# Design review: a minibinder for a Sistotremastrum DUF3224 protein

The target, a DUF3224 domain-containing protein from Sistotremastrum or one domain of it: MSPQFKEERQGISLKQSGRDSAATRQSLALGGELKVEADGQTLRWTLDHLHGQGPANGHVGKGVFHSYVGSEDAAGFIAGTYTLKIHGQHADLRLVDADGLVGVFSGEGKQQGLDGDYEGSYKRA

The starting design, an 88-residue helical minibinder: SEEDARRALDVAREFFRERGLSFEELRGNNELMRALIRRLRREGLDKEISYYFLSFLYLYGAKYFVEKRSPREFVRAFMEFLRRRAQQ

This is the structural model for those sequences.
Amino acid sequence: MSPQFKEERQGISLKQSGRDSAATRQSLALGGELKVEADGQTLRWTLDHLHGQGPANGHVGKGVFHSYVGSEDAAGFIAGTYTLKIHGQHADLRLVDADGLVGVFSGEGKQQGLDGDYEGSYKRA
Amino acid sequence: SEEDARRALDVAREFFRERGLSFEELRGNNELMRALIRRLRREGLDKEISYYFLSFLYLYGAKYFVEKRSPREFVRAFMEFLRRRAQQ
């Protein structure tokens, strides 16, 4: 595995297709980076302005995944519940509120120690 | 369904054609991606298919819009992508 820090090329937030595109820099929800950490008790993730947490179910690990966020209303995320499934290099995050499904993120990346299914709550920071 | 997956592809191709867009221009533009989702929803596709379509494009879109793979291959791949997310 390439050292994560050689990720200048991974400059996934900067070097991909969106480095010189103002739209990509302004659009935090698209081409998004999902960061996940678990300490055995609590799993926490961030995706753009969204922060989520829930039981870690004994898992200890970290991961970073990339994809487009599918949602109709990028400004509509206030709070809700999530499911997060991490298996291998894939993460599938589903965001739900009282009105139903409000967004998905199905991406690829790198992780260790996080294989599993998780749930919890999220809110906008 | 296969019909919905094919419809999603058709909507996306028309969306690109109407705007004179390449796939690469979509990848860097949140407003265009949201517009595509709203278009899919307006054409009758449900939230799950419409939202996962974007993740599918991120991961595999170049194969079908740059490498010119067939619509049938796109539909099959998207159906498999959705099936794996249903996890059955």
């Amino acid at each position: 595995m390439s050292p994560q820090f050689k990720e200048e090329r991974q400059g996934i937030s900067l070097k991909q297709s969106g480095r010189d595109s103002a739209a990509t820099r302004q659009s935090l929800a698209l081409g998004g980076e999902l960061k996940v950490e678990a300490d055995g008790q609590t799993l926490r993730w961030t995706l753009d302005h969204l922060h989520g947490q829930g039981p870690a179910n004994g898992h200890v690990g970290k991961g970073v995944f990339h994809s487009y966020v599918g949602s109709e209303d990028a400004a509509g995320f206030i709070a809700g519940t999530y499911t997060l499934k991490i298996h291998g290099q894939h993460a599938d995050l589903r965001l739900v509120d009282a009105d139903g499904l409000v967004g998905v993120f199905s991406g690829e990346g790198k992780q260790q120690g996080l294989d599993g299914d998780y749930e919890g709550s999220y809110k906008r920071a | 369904s296969e019909e919905d997956a094919r419809r999603a592809l058709d909507v996306a191709r028309e969306f690109f054609r109407e705007r004179g867009l390449s796939f690469e221009e979509l990848r860097g533009n949140n407003e265009l991606m949201r517009a595509l989702i709203r278009r899919l929803r307006r054409e009758g596709l449900d939230k799950e298919i419409s939202y996962y379509f974007l993740s599918f494009l991120y991961l595999y879109g170049a194969k079908y819009f740059v490498e010119k793979r067939s619509p049938r291959e796109f539909v099959r791949a998207f159906m498999e992508f959705l099936r794996r997310r249903a996890q059955q």

The site combines a target loop, Ser67 to Asp73, with a strand surface that includes Asp92, Arg94 and Val102 to Glu108. The binder's third helix lies across both, its second helix meets the loop, and its fourth reaches target Ser106. All structures and binding effects here are computed, not measured, and may be mistaken. Each variant is compared with the baseline, the best design up to that point.

## 1. Y58A

With Y58A, binding is expected to decrease relative to the starting design. Binder Tyr58, in helix 3, lies against target His66, Ser67 and Tyr68, whereas alanine reaches only Tyr68. The lost ring surface probably explains the drop.

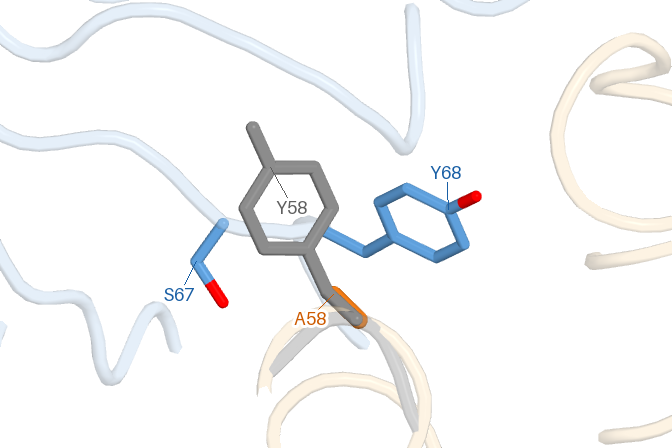
Y58A near target Ser67 and Tyr68, with the old binder overlaid on the new pose, the old side chain gray, the new one orange and target residues blue. Here and below, any dashes link polar atoms that lie close in one sampled model; the description keeps to bonds found in a majority of the models.

## 2. I37V

I37V improves predicted affinity and becomes the baseline. In helix 2, isoleucine touches target Gly70, Ser71 and Glu72, while valine keeps only the latter two. The binder shifts, and its Arg85 gains a hydrogen bond to target His90. The smaller side chain may let the helices settle better against the loop.

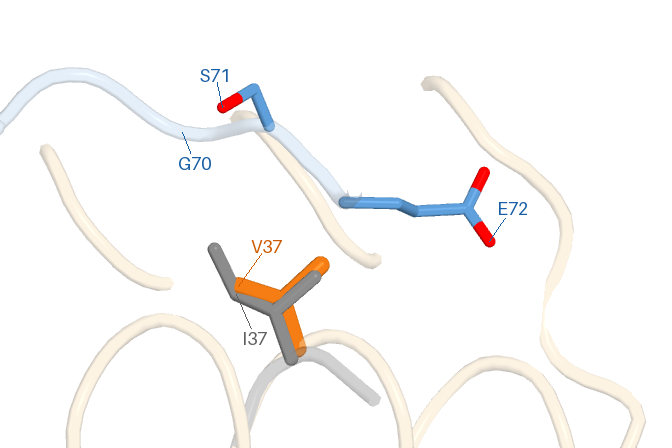
I37V beside target Gly70, Ser71 and Glu72.

## 3. Y51F

For Y51F, predicted binding is about steady, so tyrosine stays. Either ring, projecting from helix 3, fits against target Gly70 to Glu72 and Leu101 to Gly103, along with Val104. Phenylalanine gives up a hydrogen bond to target Glu72, and binder Arg85 loses its bond to His90. The ring therefore seems to matter more than its hydroxyl.

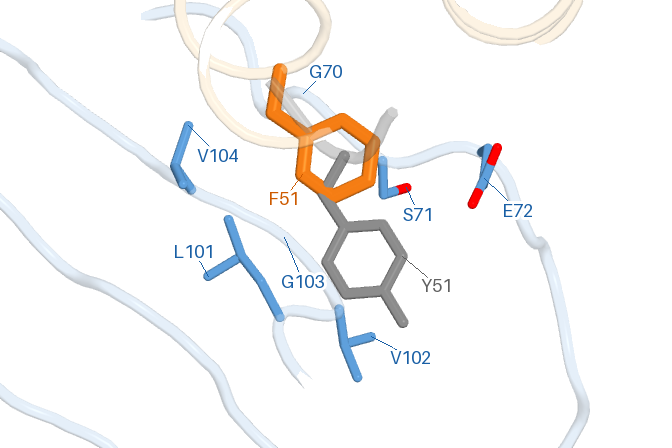
Y51F among target Gly70 to Glu72 and Leu101 to Val104.

## 4. R34N

Compared with the baseline, R34N shows little change in predicted affinity and is not kept. Arg34, in helix 2, rests on target Leu30, Glu72 and Ala74. Asparagine instead hydrogen-bonds to Tyr68 and the Leu28 backbone. As the pose moves, binder Asn30 gains contact with Tyr68 and binder Tyr60 bonds to Glu108, while the Tyr58 contact with target His66 and the Arg85 bond to His90 disappear. These changes may roughly cancel.

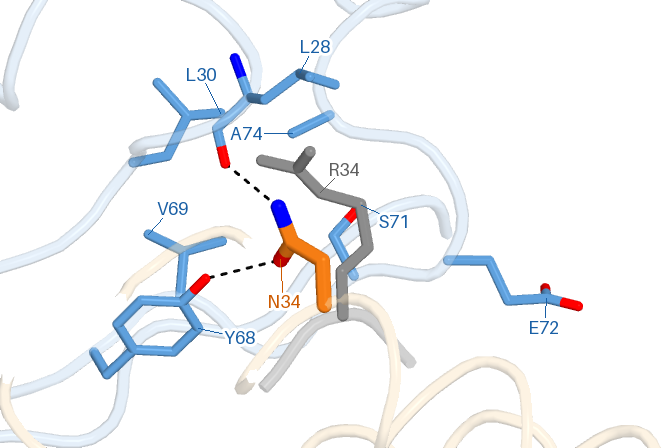
R34N with target Leu28, Leu30, Tyr68, Glu72 and Ala74.

## 5. L57F

With L57F, the binder is predicted to bind less strongly. Leu57, in helix 3, only grazes target Tyr68, and phenylalanine makes no lasting target contact. The binder repositions, bringing its Tyr60 onto target Glu108 but taking its Tyr58 off His66. The bulkier ring may disturb how the helix sits.

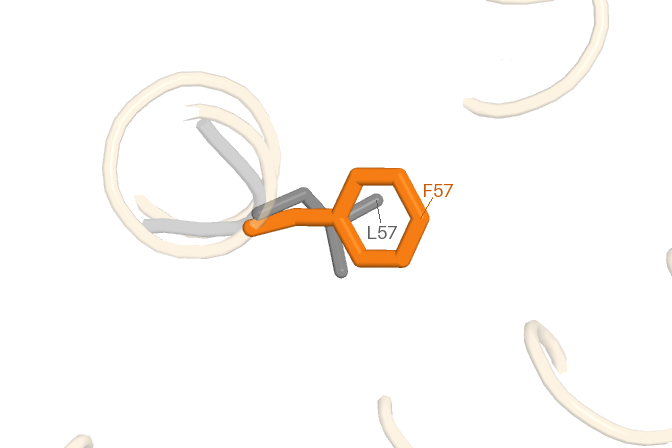
L57F, with no target residue close enough to draw.

## 6. R34E

With R34E, binding is expected to increase, and the substitution is carried forward. Glutamate trades arginine's packing on target Leu30, Glu72 and Ala74 for a hydrogen bond to the Ala74 backbone, and the pose shifts. That bond may help, since replacing arginine with asparagine brings no gain. Glutamate also sits near the like-charged target Asp73, so charge pairing does not explain the result.

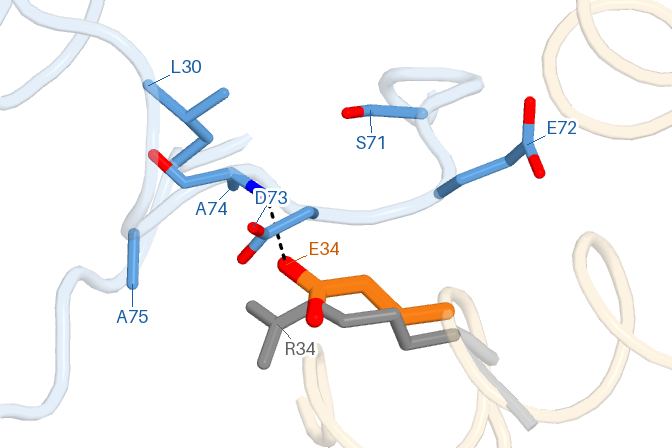
R34E with target Leu30, Glu72, Asp73 and Ala74.

## 7. R13I

R13I worsens predicted affinity. Neither side chain at this helix 1 position holds a target contact, so the effect is presumably indirect. In the altered pose, binder Leu54 leaves target Tyr68 and binder Arg85 loses a salt bridge to Asp92. Binder Tyr60 and Gln88 pick up target Glu108 and His87, respectively.

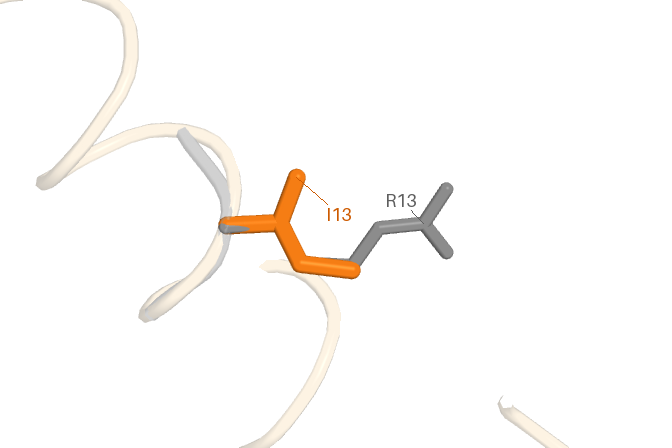
R13I, with the old binder overlaid on the new pose and no target residue close enough to draw.

## 8. S55R

For S55R, predicted binding is far lower, and no reliable pose emerges. Ser55, in helix 3, sits against target Ser106 and hydrogen-bonds to Ser67 and the backbones of Tyr68 and Ser106. This space between loop and strand is probably too tight for a long, charged side chain.

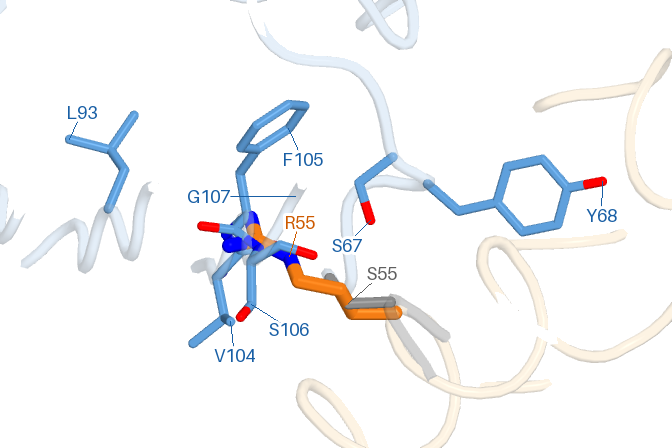
S55R overlaid on the earlier design's pose, near target Ser67, Tyr68 and Val104 to Gly107.

## 9. K47V + L59F

Against the baseline, K47V + L59F shows a large loss of predicted affinity, with the binder's placement left uncertain. Both positions are in helix 3. Lys47 lies on target Leu101 and donates hydrogen bonds to the Asp99 and Leu101 backbones, which a valine side chain cannot do. Leu59 touches target Glu108, where a ring might crowd. Either substitution could be responsible.

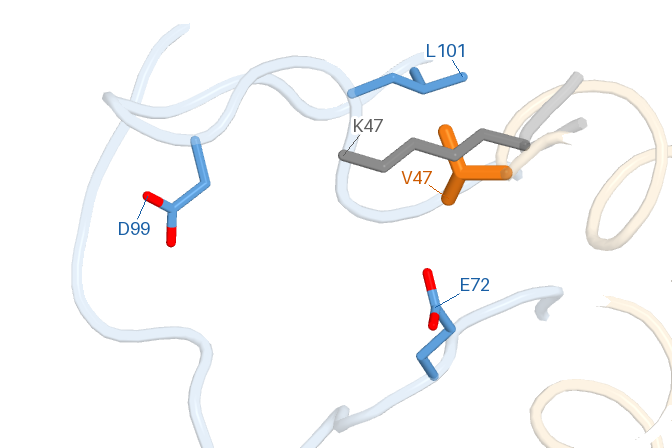
K47V overlaid on the earlier design's pose, with target Glu72, Asp99 and Leu101.

## 10. L57Y

With L57Y, the binder is expected to bind less strongly. Tyrosine turns leucine's glancing contact with target Tyr68 into fuller packing, and binder Tyr60 gains a bond to Glu108. These added contacts do not explain the decline. With phenylalanine also unfavorable, the position may lack room for a ring.

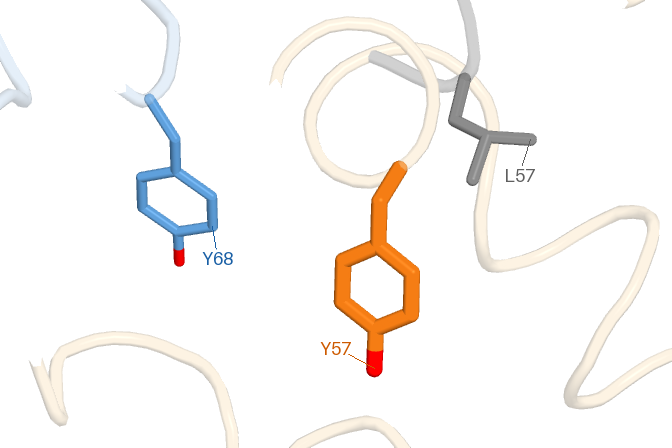
L57Y beside target Tyr68.

## 11. N30W

With N30W, binding is expected to stay about level, and asparagine remains. Asn30, in helix 2, touches target Ala29 and bonds to the Leu30 backbone. Tryptophan lies against target Leu30 and Asp48 instead. This edge of the site appears roomy enough to exchange a hydrogen bond for packing.

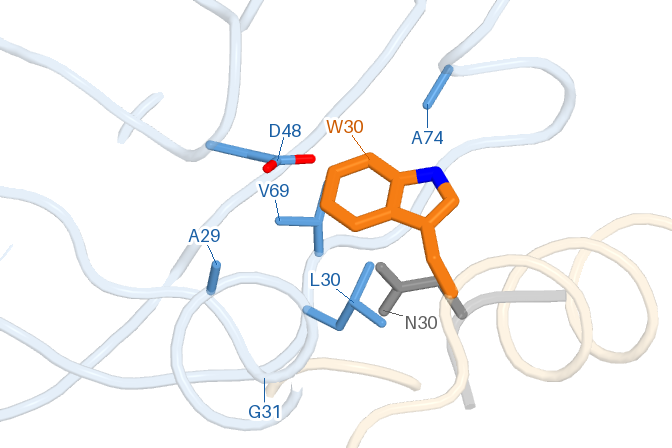
N30W near target Ala29, Leu30 and Asp48.

## 12. L26F + R38E

L26F + R38E sharply worsens predicted affinity and yields no dependable model of the complex. Binder Leu26, in a loop, brushes target Tyr68. Arg38, in helix 2, rests on target Glu72 and bonds to its backbone. Glutamate would lose that donor and bring negative charge toward Glu72 and Asp73. This is a plausible cause, though it cannot be separated from the added bulk at position 26.

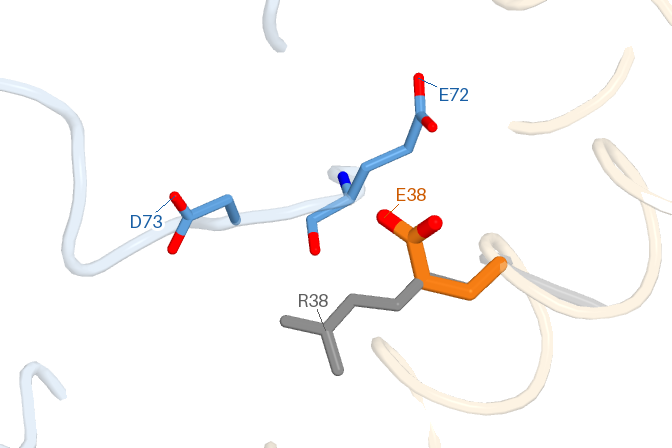
R38E overlaid on the earlier design's pose, with target Glu72 and Asp73.

## 13. E31R + E48L

For E31R + E48L, predicted binding is much lower, and the binder finds no convincing position. Glu31, in helix 2, has no persistent target contact in this baseline. Glu48, in helix 3, forms a salt bridge with target Arg94 that leucine cannot make. Losing it is the likelier cause, but neither substitution is tested alone.

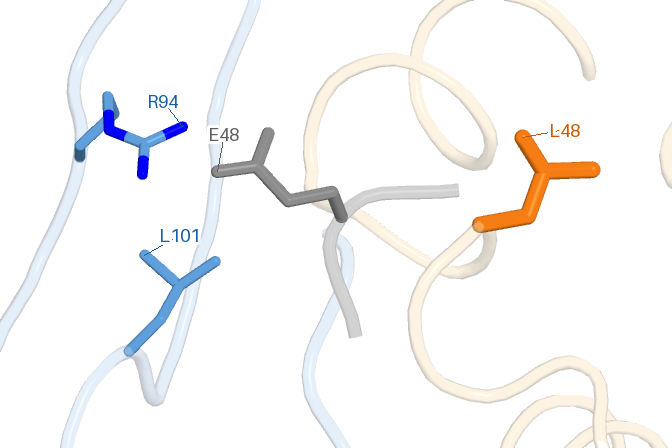
E48L overlaid on the earlier design's pose, with target Arg94 and Leu101.

## 14. Q88H

Relative to the baseline, Q88H shows a loss of predicted affinity. The binder's C-terminal glutamine lightly touches target Lys85 and His87. With histidine, the residue's backbone bonds to Lys85, and binder Tyr60 bonds to Glu108. The contacts offer no clear reason for the loss.

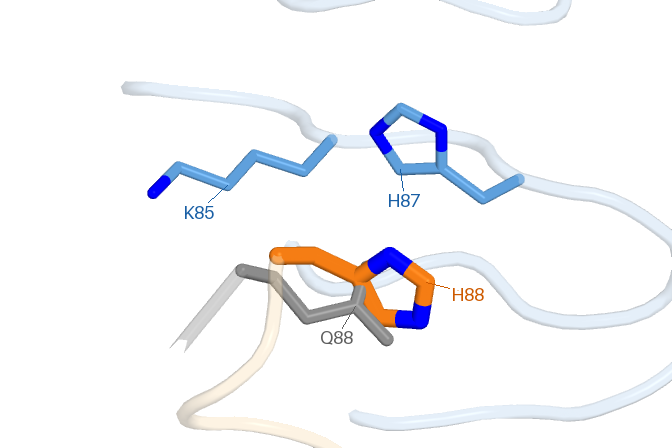
Q88H near target Lys85 and His87.

## 15. S55N

With S55N, the binder is predicted to bind less strongly. Asparagine keeps serine's bonds to the target Tyr68 and Ser106 backbones, loses the one to Ser67, and extends to Val104 and Phe105. Binder Tyr58 and Leu59 come off target His66 and Glu108, although binder Asn30 and Tyr60 gain contacts. Together with S55R, this suggests that larger side chains push helix 3 out of its seat.

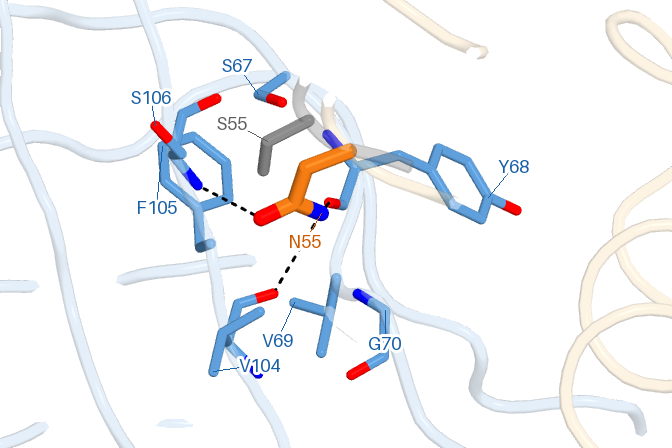
S55N between target Ser67 to Gly70 and Val104 to Ser106.

## 16. L26M

With L26M, binding is expected to decrease. Methionine loses leucine's light touch on target Tyr68, while binder Tyr60 again bonds to Glu108. So small a contact is an incomplete explanation, but the branched leucine may also support the binder's loop better.

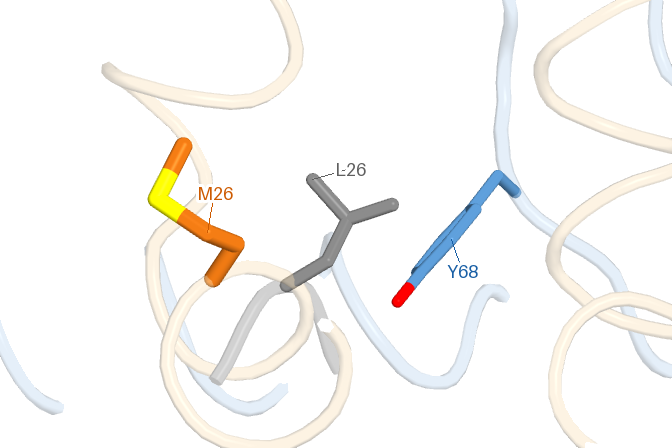
L26M near target Tyr68.

## 17. R13I + E24L

R13I + E24L improves predicted affinity, and the pair joins the baseline. Neither position, in helix 1 and the following loop, holds a target contact before or after. Binder Arg85 even loses its salt bridge to target Asp92, so contacts do not explain the gain. Because R13I alone is unfavorable on the same baseline, E24L makes the difference in this background, perhaps through the binder's own packing. Its effect alone is unknown.

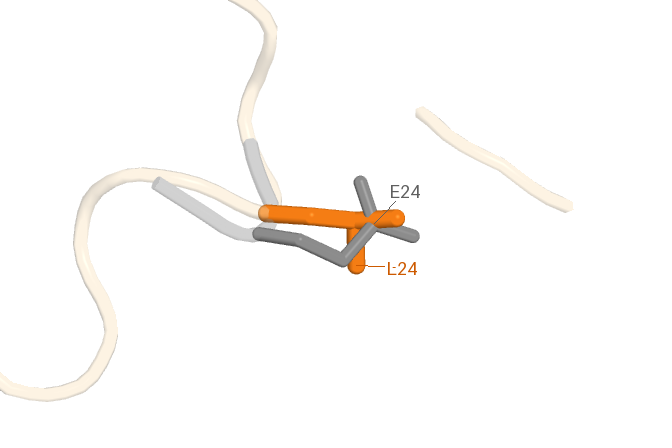
E24L, with no target residue close enough to draw.

## 18. L54V + R85H

For L54V + R85H, predicted binding is lower. In helix 3, valine keeps leucine's contact with target Tyr68 but no longer reaches Gly70. In helix 4, histidine exchanges arginine's bond to target Ser106 for bonding and packing with His90. The pose shifts: binder Leu26 leaves Tyr68, binder Asn30 moves from the Leu28 backbone to Tyr68, and binder Tyr60 bonds to Glu108. Either shortened side chain could contribute to the decline.

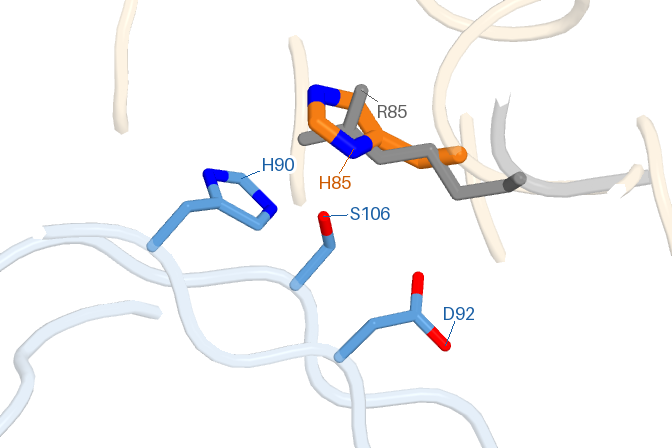
R85H with target His90, Asp92 and Ser106.

## 19. N30P + V37I

Compared with the baseline, N30P + V37I shows a large loss of predicted affinity. Proline touches target Gln26 in place of asparagine's bond to the Leu28 backbone, and isoleucine regains Gly70. The binder moves, gaining contacts at target Gly107 and Glu108, while its Leu26 and Gln88 leave Tyr68 and Lys85. Proline may distort helix 2, and isoleucine reverses an earlier gain, but their shares are unresolved.

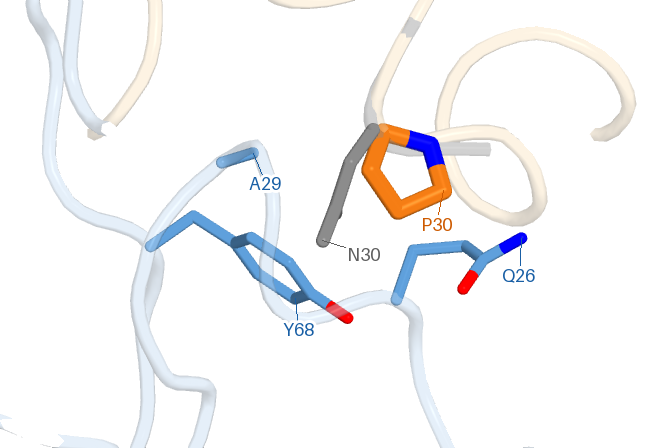
N30P near target Gln26, Ala29 and Tyr68, with the old binder overlaid on the new pose.

## The resulting design

The best design is variant 17, which carries R13I + E24L + R34E + I37V. It is predicted to bind far better than the start, with a confidently modelled interface.

Its sequence: SEEDARRALDVAIEFFRERGLSFLELRGNNELMEALVRRLRREGLDKEISYYFLSFLYLYGAKYFVEKRSPREFVRAFMEFLRRRAQQ

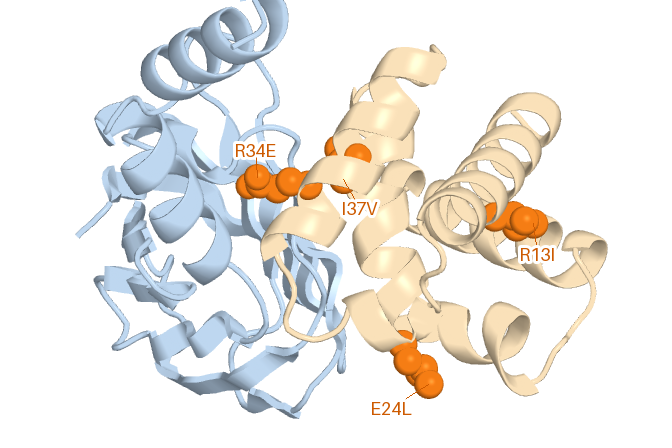
The whole final complex, with the target pale blue, the binder pale orange and side chains that differ from the start as orange spheres.

## What this target wants

The predictions favor an interface built on binder helix 3. Position 51 suits an aromatic ring between the target loop and Val104, with the hydroxyl optional. Position 58 suits a tyrosine beside target His66 to Tyr68, and position 55 a small serine that bonds to both loop and strand. Binder Tyr52 bonds to target Asp92 and Arg94, though it is never varied.

In helix 2, the predictions favor valine at 37 and glutamate at 34, while position 30 accepts asparagine or tryptophan. Binder Arg38 and Arg41 at target Glu72, Lys47 at the Asp99 and Leu101 backbones, and Glu48 at Arg94 look worth keeping. Arg41 is untested, however, and the other three change only in pairs. Away from the interface, Ile13 is favored only alongside Leu24.

The modelling argues against enlarging Ser55, truncating Tyr58, or placing a ring at 57, methionine at 26 or histidine at 88. Proline at 30 is also suspect. Extra contacts alone are a poor guide: the bond from binder Tyr60 to target Glu108 appears repeatedly, yet never accompanies a predicted improvement.